Side-chain preferences of a minibinder against Vagococcus phosphoribosylglycinamide formyltransferase

A phenylalanine on a β-strand lies at the centre of the site considered here, where side chains from both a strand and a helix of the binder meet it. It belongs to phosphoribosylglycinamide formyltransferase from Vagococcus, an enzyme of purine biosynthesis.

Target sequence: MRVAIFASGSGSNFQALVESFKQEEIPGKLVCLFCDQEEAYVIKRAEKENVPYFVLPKKKTQTKADYEKQIIHLLETARVDLICLAGYMKILGKELLEAYPNRIINLHPSLLPKFPGAHSIEEFYNSSEKETGITIHLVDKGVDTGPIIFQKKISRQEQDSLEDLTGKIHELEHRYYPKIIAEFIRENVAE

Starting minibinder, 63 residues: MKRVEVGYDKDPEPFIKLFAEVAKENGIKDVPITLREKDISIDIEIIMLLSEKQKEKLRKLLE

Structure prediction before any mutation:
């Protein structure tokens, strides 16, 4: 499988995935990064790691459909088979979902369906909940509602700061996301 | 004008030649190409106008 990673920010999960691909821990090939933010740090990571990339910001006057058709054209040029979201901050629309059915994987820093959305770690931290974790799932039309592939649970420690909790979540993400992508690809190798 | 950045780790000259070829074939007189150390910024329209043969060339350049 030919894999594209989508990211909008610092790209720590992109970095973990690149390292796993270079160590041949994930079957298939990482063919590019797609980034929607011109100055995201993940671009520097891709440059340092010699991963090809496309950066395409969305214009305010552009519809989501037109933007996604341009993204699809980039991905088809690179013959992408699988999209892995790794800190991509835009909600996917119909064009991408229909072009890559059951071929878009997302990583979310909570035990979905609990704490969906962009602030899940902080919302958990400020809640009375005692357990959180990560969810890896297929993307469908809903926000954070697609079929769950994997979850890993952790318990809150009373002394954890928000920073401590965020670090623990990132450790889970870096450990498990490469493994689950590898398992997914092995199960879908006939593609 | 909507621009895309294409990141690469190789000689930029083949990318420039390819994008200039696409522009010429499509009657585009001025192709604003911006080069940086590891990327090329061009009008997304150039990417959208690639023929199947030109898509193959770009894919190979990225590999």
């Amino acid at each position: 499988m030919r894999v594209a990673i989508f990211a909008s920010g610092s790209g720590s999960n992109f970095q973990a995935l690149v390292e796993s691909f270079k160590q041949e821990e994930i079957p298939g090939k990482l063919v590019c990064l797609f980034c929607d933010q011109e100055e995201a740090y993940v671009i520097k990571r891709a440059e340092k790691e010699n991963v090809p990339y496309f950066v395409l910001p969305k214009k305010k006057t552009q519809t989501k459909a037109d933007y996604e058709k341009q993204i699809i054209h980039l991905l088809e040029t690179a013959r992408v088979d699988l999209i892995c979201l790794a800190g991509y901050m835009k909600i996917l629309g119909k064009e991408l979902l229909e072009a890559y059915p059951n071929r878009i994987i997302n990583l979310h820093p909570s035990l979905l369906p609990k704490f969906p959305g962009a602030h899940s770690i902080e919302e958990f931290y400020n809640s009375s909940e005692k357990e959180t974790g990560i969810t890896i799932h297929l993307v469908d039309k809903g926000v954070d509602t697609g079929p769950i592939i994997f979850q890993k649970k952790i318990s809150r420690q009373e002394q954890d700061s928000l920073e401590d909790l965020t670090g623990k979540i990132h450790e889970l993400e870096h450990r498990y996301y490469p493994k689950i992508i590898a398992e997914f690809i092995r199960e879908n190798v006939a593609e | 004008m909507k621009r895309v950045e294409v990141g690469y780790d190789k000689d930029p000259e083949p990318f420039i030649k390819l994008f200039a070829e696409v522009a010429k074939e499509n009657g585009i007189k001025d192709v604003p190409i911006t080069l940086r150390e590891k990327d090329i910024s061009i009008d997304i329209e150039i990417i959208m106008l690639l023929s199947e043969k030109q898509k193959e060339k770009l894919r190979k350049l990225l590999e």

All structures described here, and all gains, losses and neutral effects, are computational estimates rather than measurements. In the starting model, the binder's first strand pairs with the strand carrying target F54, through backbone hydrogen bonds from binder E5 and G7 to target V55 and Y53, respectively. The binder's second and third helices rest against the target helix bearing Q70, H73, L74 and T77. Each mutant carries a change in the binder and is compared with the incumbent, the best design up to that point.

1. The predicted interface of R59K with the target is far worse than that of the incumbent. In the binder's third helix, R59 hydrogen-bonds to the backbone of target T77 and lies against target A78 and R79, despite sharing the latter's charge. Lysine keeps the positive charge but yields no reliable model of the complex, which suggests that arginine's length or flat guanidinium group matters. The starting design stays.

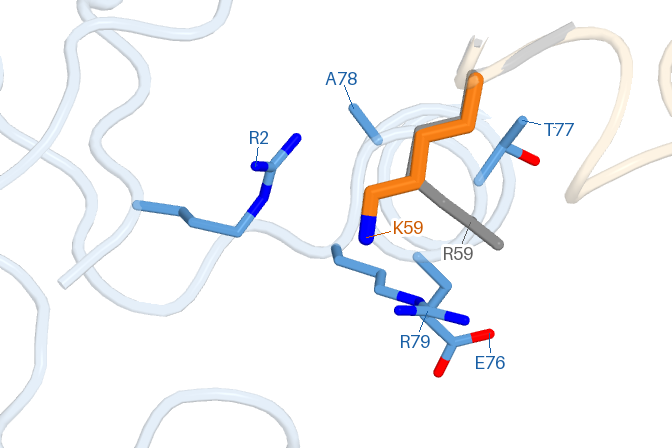
R59K laid onto the earlier pose, with the old side chain in gray, the new one in orange, and target R2, E76, T77, A78 and R79 in blue. Only one of the repeated predictions is pictured each time, with dashes for its possible hydrogen bonds; the text follows the consensus of the predictions, so the two can differ.

2. The expected consequence of L62K is greatly weakened binding. Binder L62, late in the third helix, covers target P52 and F54, whereas the lysine mutant cannot be placed with confidence. A charged amine is probably a poor partner for these nonpolar rings, and leucine is retained.

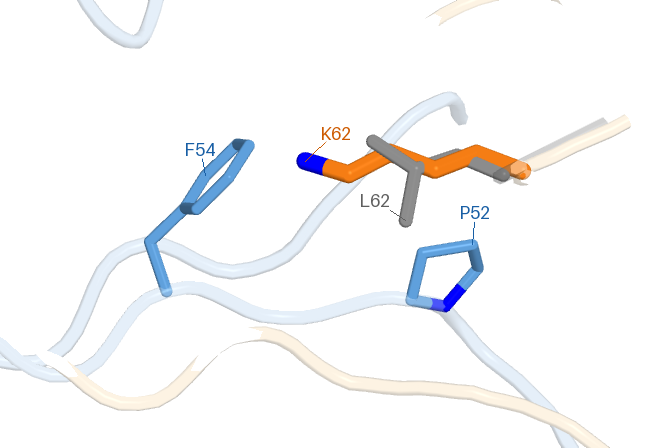
L62K superimposed on the earlier pose, beside target P52 and F54.

3. In short, D9K is predicted to bind better. The aspartate, in a loop after the binder's first strand, touches target N50, while lysine reaches both N50 and P52. Its longer aliphatic stem plausibly suits the proline ring, and the gain comes despite the loss of a hydrogen bond from binder K38 to the backbone of target E47. D9K becomes the incumbent.

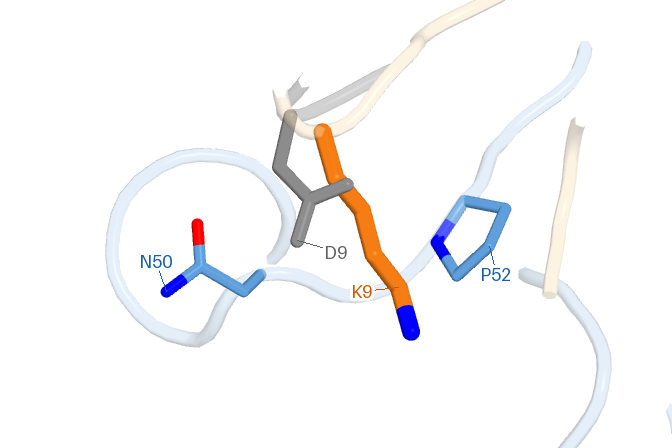
D9K with target N50 and P52.

4. On the computed evidence, the K9A mutant looks like a large step backward. Alanine removes most of the side chain that lay along target N50 and P52, and no dependable binding arrangement emerges. Since both aspartate and lysine contact this target loop, a methyl group may simply be too short. K9 is kept.

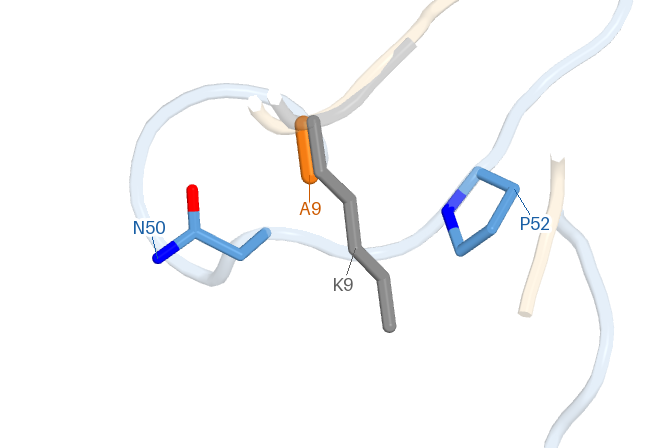
K9A with target N50 and P52.

5. For R59D, the modelled interface is much poorer than the incumbent's. Binder R59 now rests on target A78 and R79, close to the positive charges of target R2 and R79. An acid might seem a natural partner for those arginines, yet the mutant's placement is uncertain. Aspartate probably lacks the reach to reproduce arginine's packing, and the change is dropped.

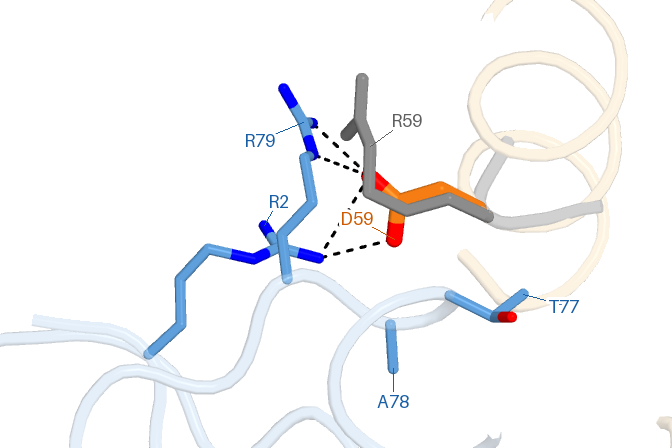
R59D among target R2, T77, A78 and R79.

6. The predicted consequence of L50H is severely weakened binding. L50 sits in a binder loop and only grazes target T77, but histidine leaves the complex without a trustworthy model. So marginal a contact does not explain the loss, although an effect on the binder's own fold is possible. Leucine remains.

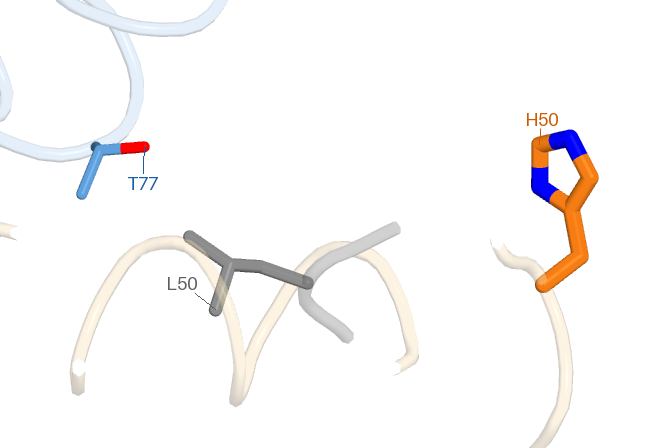
L50H overlaid on the earlier pose, near target T77.

7. In brief, R59K, now on the D9K background, is again predicted to bind far worse. Arginine lies against target A78 and R79, while lysine once more gives no reliable placement. The incumbent already lacks the hydrogen bond from binder R59 to target T77, so that bond alone cannot account for the preference. R59 is retained.

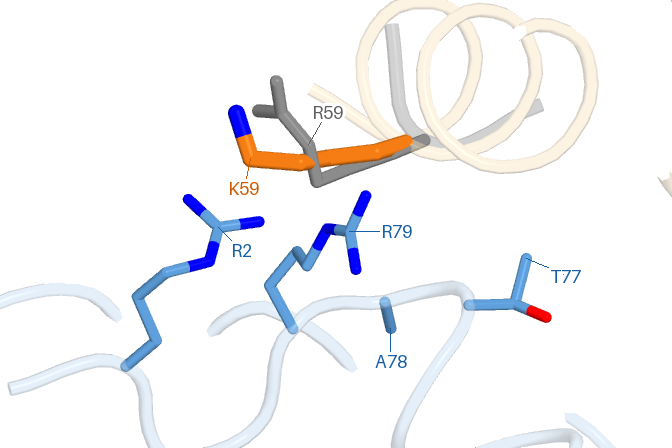
R59K among target R2, T77, A78 and R79.

8. The R59M mutant looks, in the model, like a major setback. Methionine keeps the contact with target R79 and removes the like-charge pairing, but it loses target A78, and binder I44 parts from target L56. With lysine, aspartate and methionine all faring badly, arginine's particular size and shape appear to outweigh any repulsion. The incumbent stands.

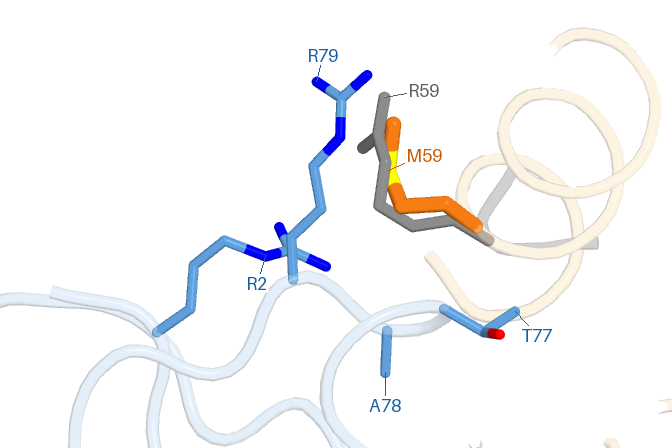
R59M among target R2, T77, A78 and R79.

9. The computed interface of I47N falls far below the incumbent's. Binder I47, in the second helix, makes a hydrophobic contact with target L74, and with asparagine the binder has no well-defined position. A polar amide probably fits this environment poorly and may also destabilize the helix. Isoleucine stays.

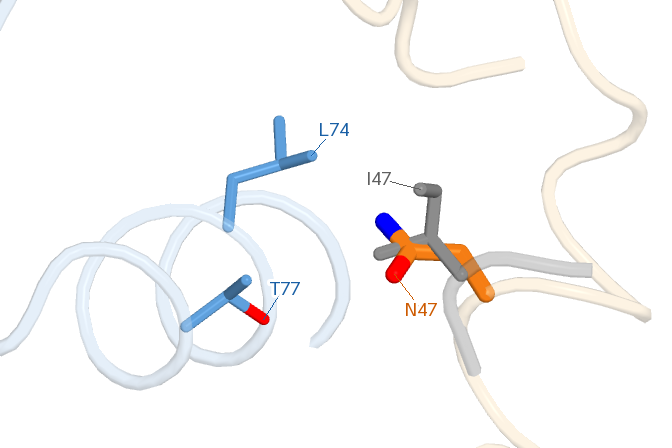
I47N laid onto the earlier pose, with target L74 and T77.

10. The expected result of L62K, this time alongside D9K, is again much weaker binding. Leucine's packing against target P52 and F54 gives way to a complex that cannot be modelled confidently. Binder K9 also touches target P52 but apparently cannot make up for a nonpolar side chain at position 62, so L62 is kept.

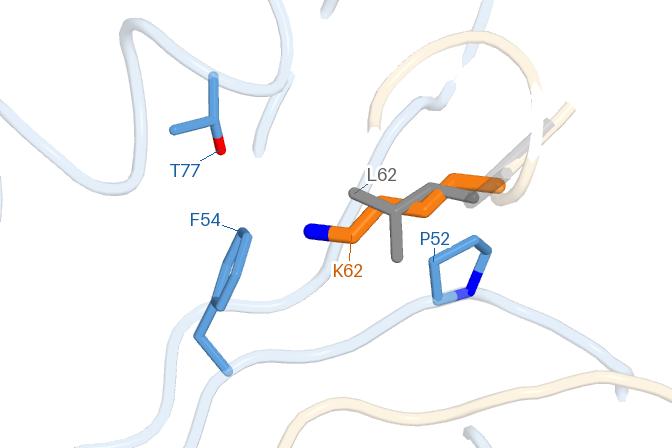
L62K with target P52, F54 and T77.

11. Put briefly, M48E is predicted to bind far worse. From the binder's second helix, methionine spans target Q70 and H73, whereas glutamate contacts H73 alone. The reduced packing, together with the cost of partly shielding a carboxylate from water, may explain the decline. The change is not carried forward.

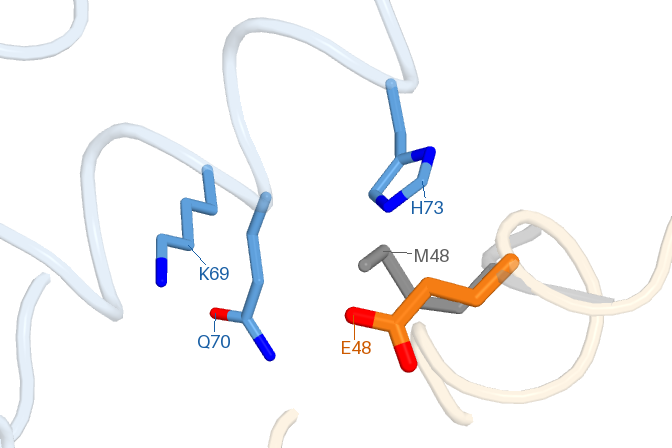
M48E with target K69, Q70 and H73.

12. Judged by the prediction, the I44L mutant looks like a step backward. Binder I44, also in the second helix, sits among target L56, Q70 and L74. Leucine loses L74, and binder M48 separates from target Q70. Binder K2 gains contact with target L56 and hydrogen bonds to target Q62 and the P57 backbone, but these do not offset the change. As the two side chains are isomers, shape is the likely cause, and I44 remains.

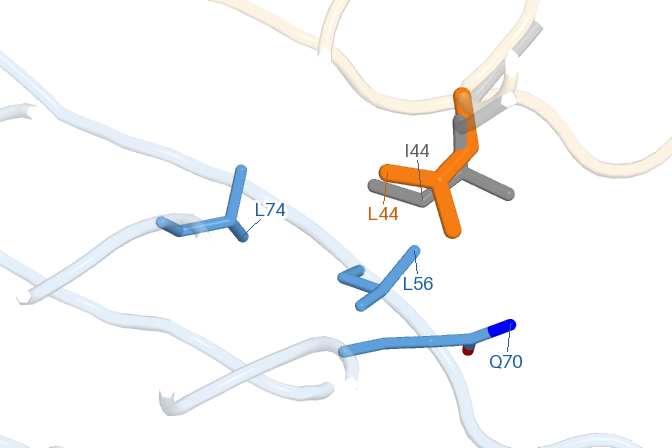
I44L with target L56, Q70 and L74.

13. The predicted interface of I44V is about equal to that of the incumbent. Like leucine, valine keeps target L56 and Q70 and gives up L74, so losing L74 cannot by itself explain the leucine result. Valine shares isoleucine's branching at the β-carbon, which may be what this position favors. The incumbent keeps I44.

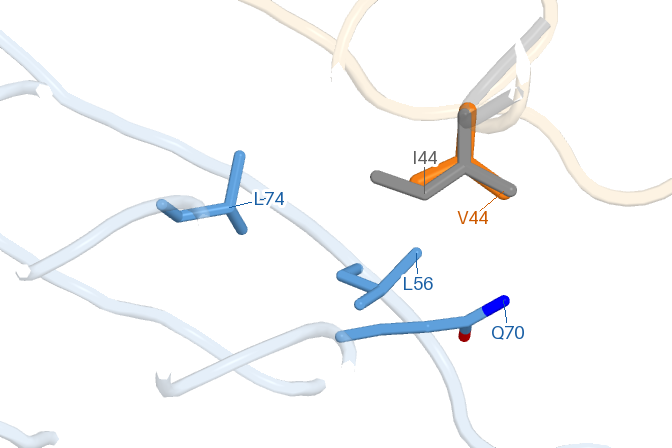
I44V with target L56, Q70 and L74.

14. The computed consequence of V6I is greatly strengthened binding. In the binder's first strand, both valine and isoleucine lie against target F54, and the mutant also regains the hydrogen bond from binder K38 to the backbone of target E47. The extra carbon may fill space beside the aromatic ring while preserving the β-branching that suits a strand, though the contacts do not fully explain so large a gain. The incumbent is now D9K+V6I.

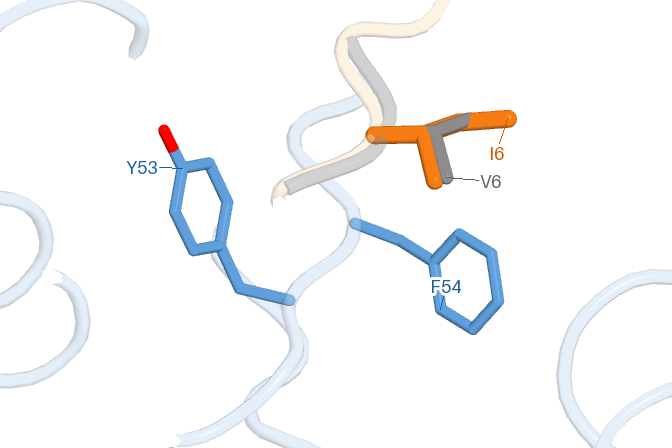
V6I with target Y53 and F54.

15. In short, D39S is expected to improve binding. D39, in the binder's second strand, touches and hydrogen-bonds to target Y53 but lies near the negative charge of target E47. Serine keeps the packing, while binder E5 now contacts Y53 and supplies a hydrogen bond to it. E5 also exchanges one acidic neighbour, target E38, for another, E47, and binder K2 loses its packing against target Q62. Relief of repulsion at position 39 is a plausible cause, although it cannot be separated from these rearrangements. D39S joins the incumbent.

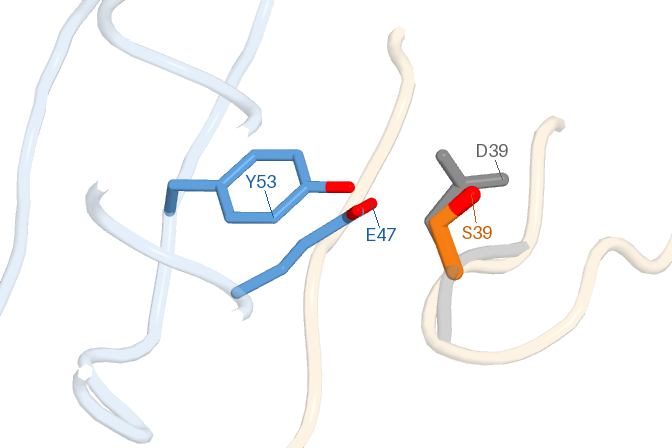
D39S with target E47 and Y53.

16. As modelled, the E56D mutant looks essentially neutral. Glutamate and aspartate at this position in the binder's third helix both form a salt bridge with target R79, so the pairing seems to tolerate a shorter side chain. The incumbent keeps E56.

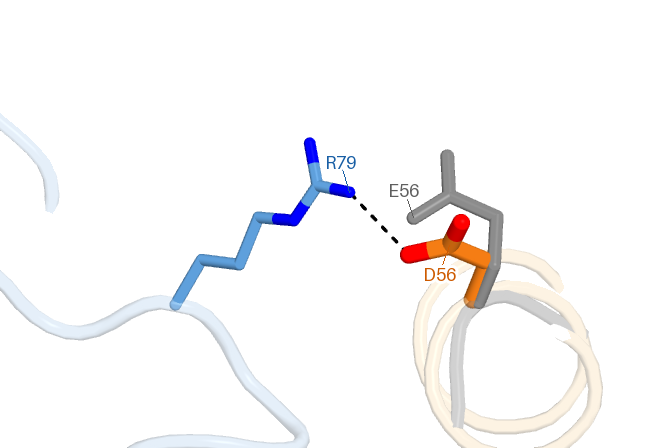
E56D with target R79.

The best design overall is V6I+D9K+D39S, which has a confidently modelled interface and is predicted to bind far better than the starting design.

Final sequence: MKRVEIGYKKDPEPFIKLFAEVAKENGIKDVPITLREKSISIDIEIIMLLSEKQKEKLRKLLE

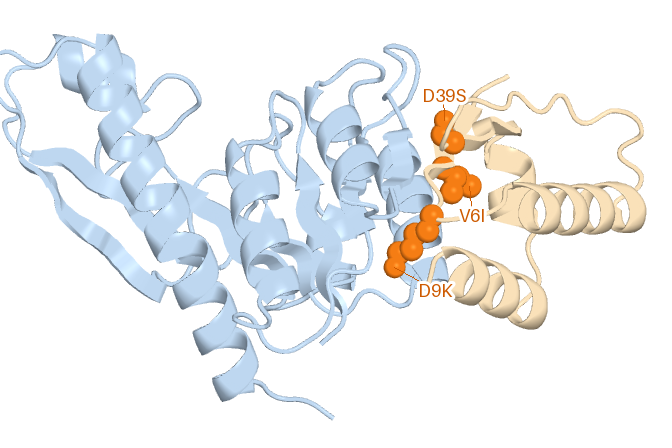
The whole final complex, with the target in pale blue, the binder in pale orange, and the side chains changed by V6I+D9K+D39S as orange spheres.

Against this target, the predictions favor a binder that pairs its first strand with target Y53 and V55 and surrounds target F54 with nonpolar side chains, notably isoleucine at binder position 6 and leucine at 62. Beside that core, they favor lysine at binder position 9 to reach target N50 and P52, and a small neutral serine over aspartate at 39, near target E47 and Y53.

Along the target helix, the preferred binder residues are a β-branched isoleucine or valine at 44, isoleucine at 47 and methionine at 48, with leucine at 50 for reasons the contacts leave open. Where that helix ends at target A78 and R79, the models favor arginine at binder position 59 over every replacement tried and accept either acid at 56. They argue against putting charged or polar groups in place of the binder's hydrophobic residues at 47, 48, 50 and 62, trimming position 9 to alanine, using leucine at 44, or replacing R59 on grounds of charge alone.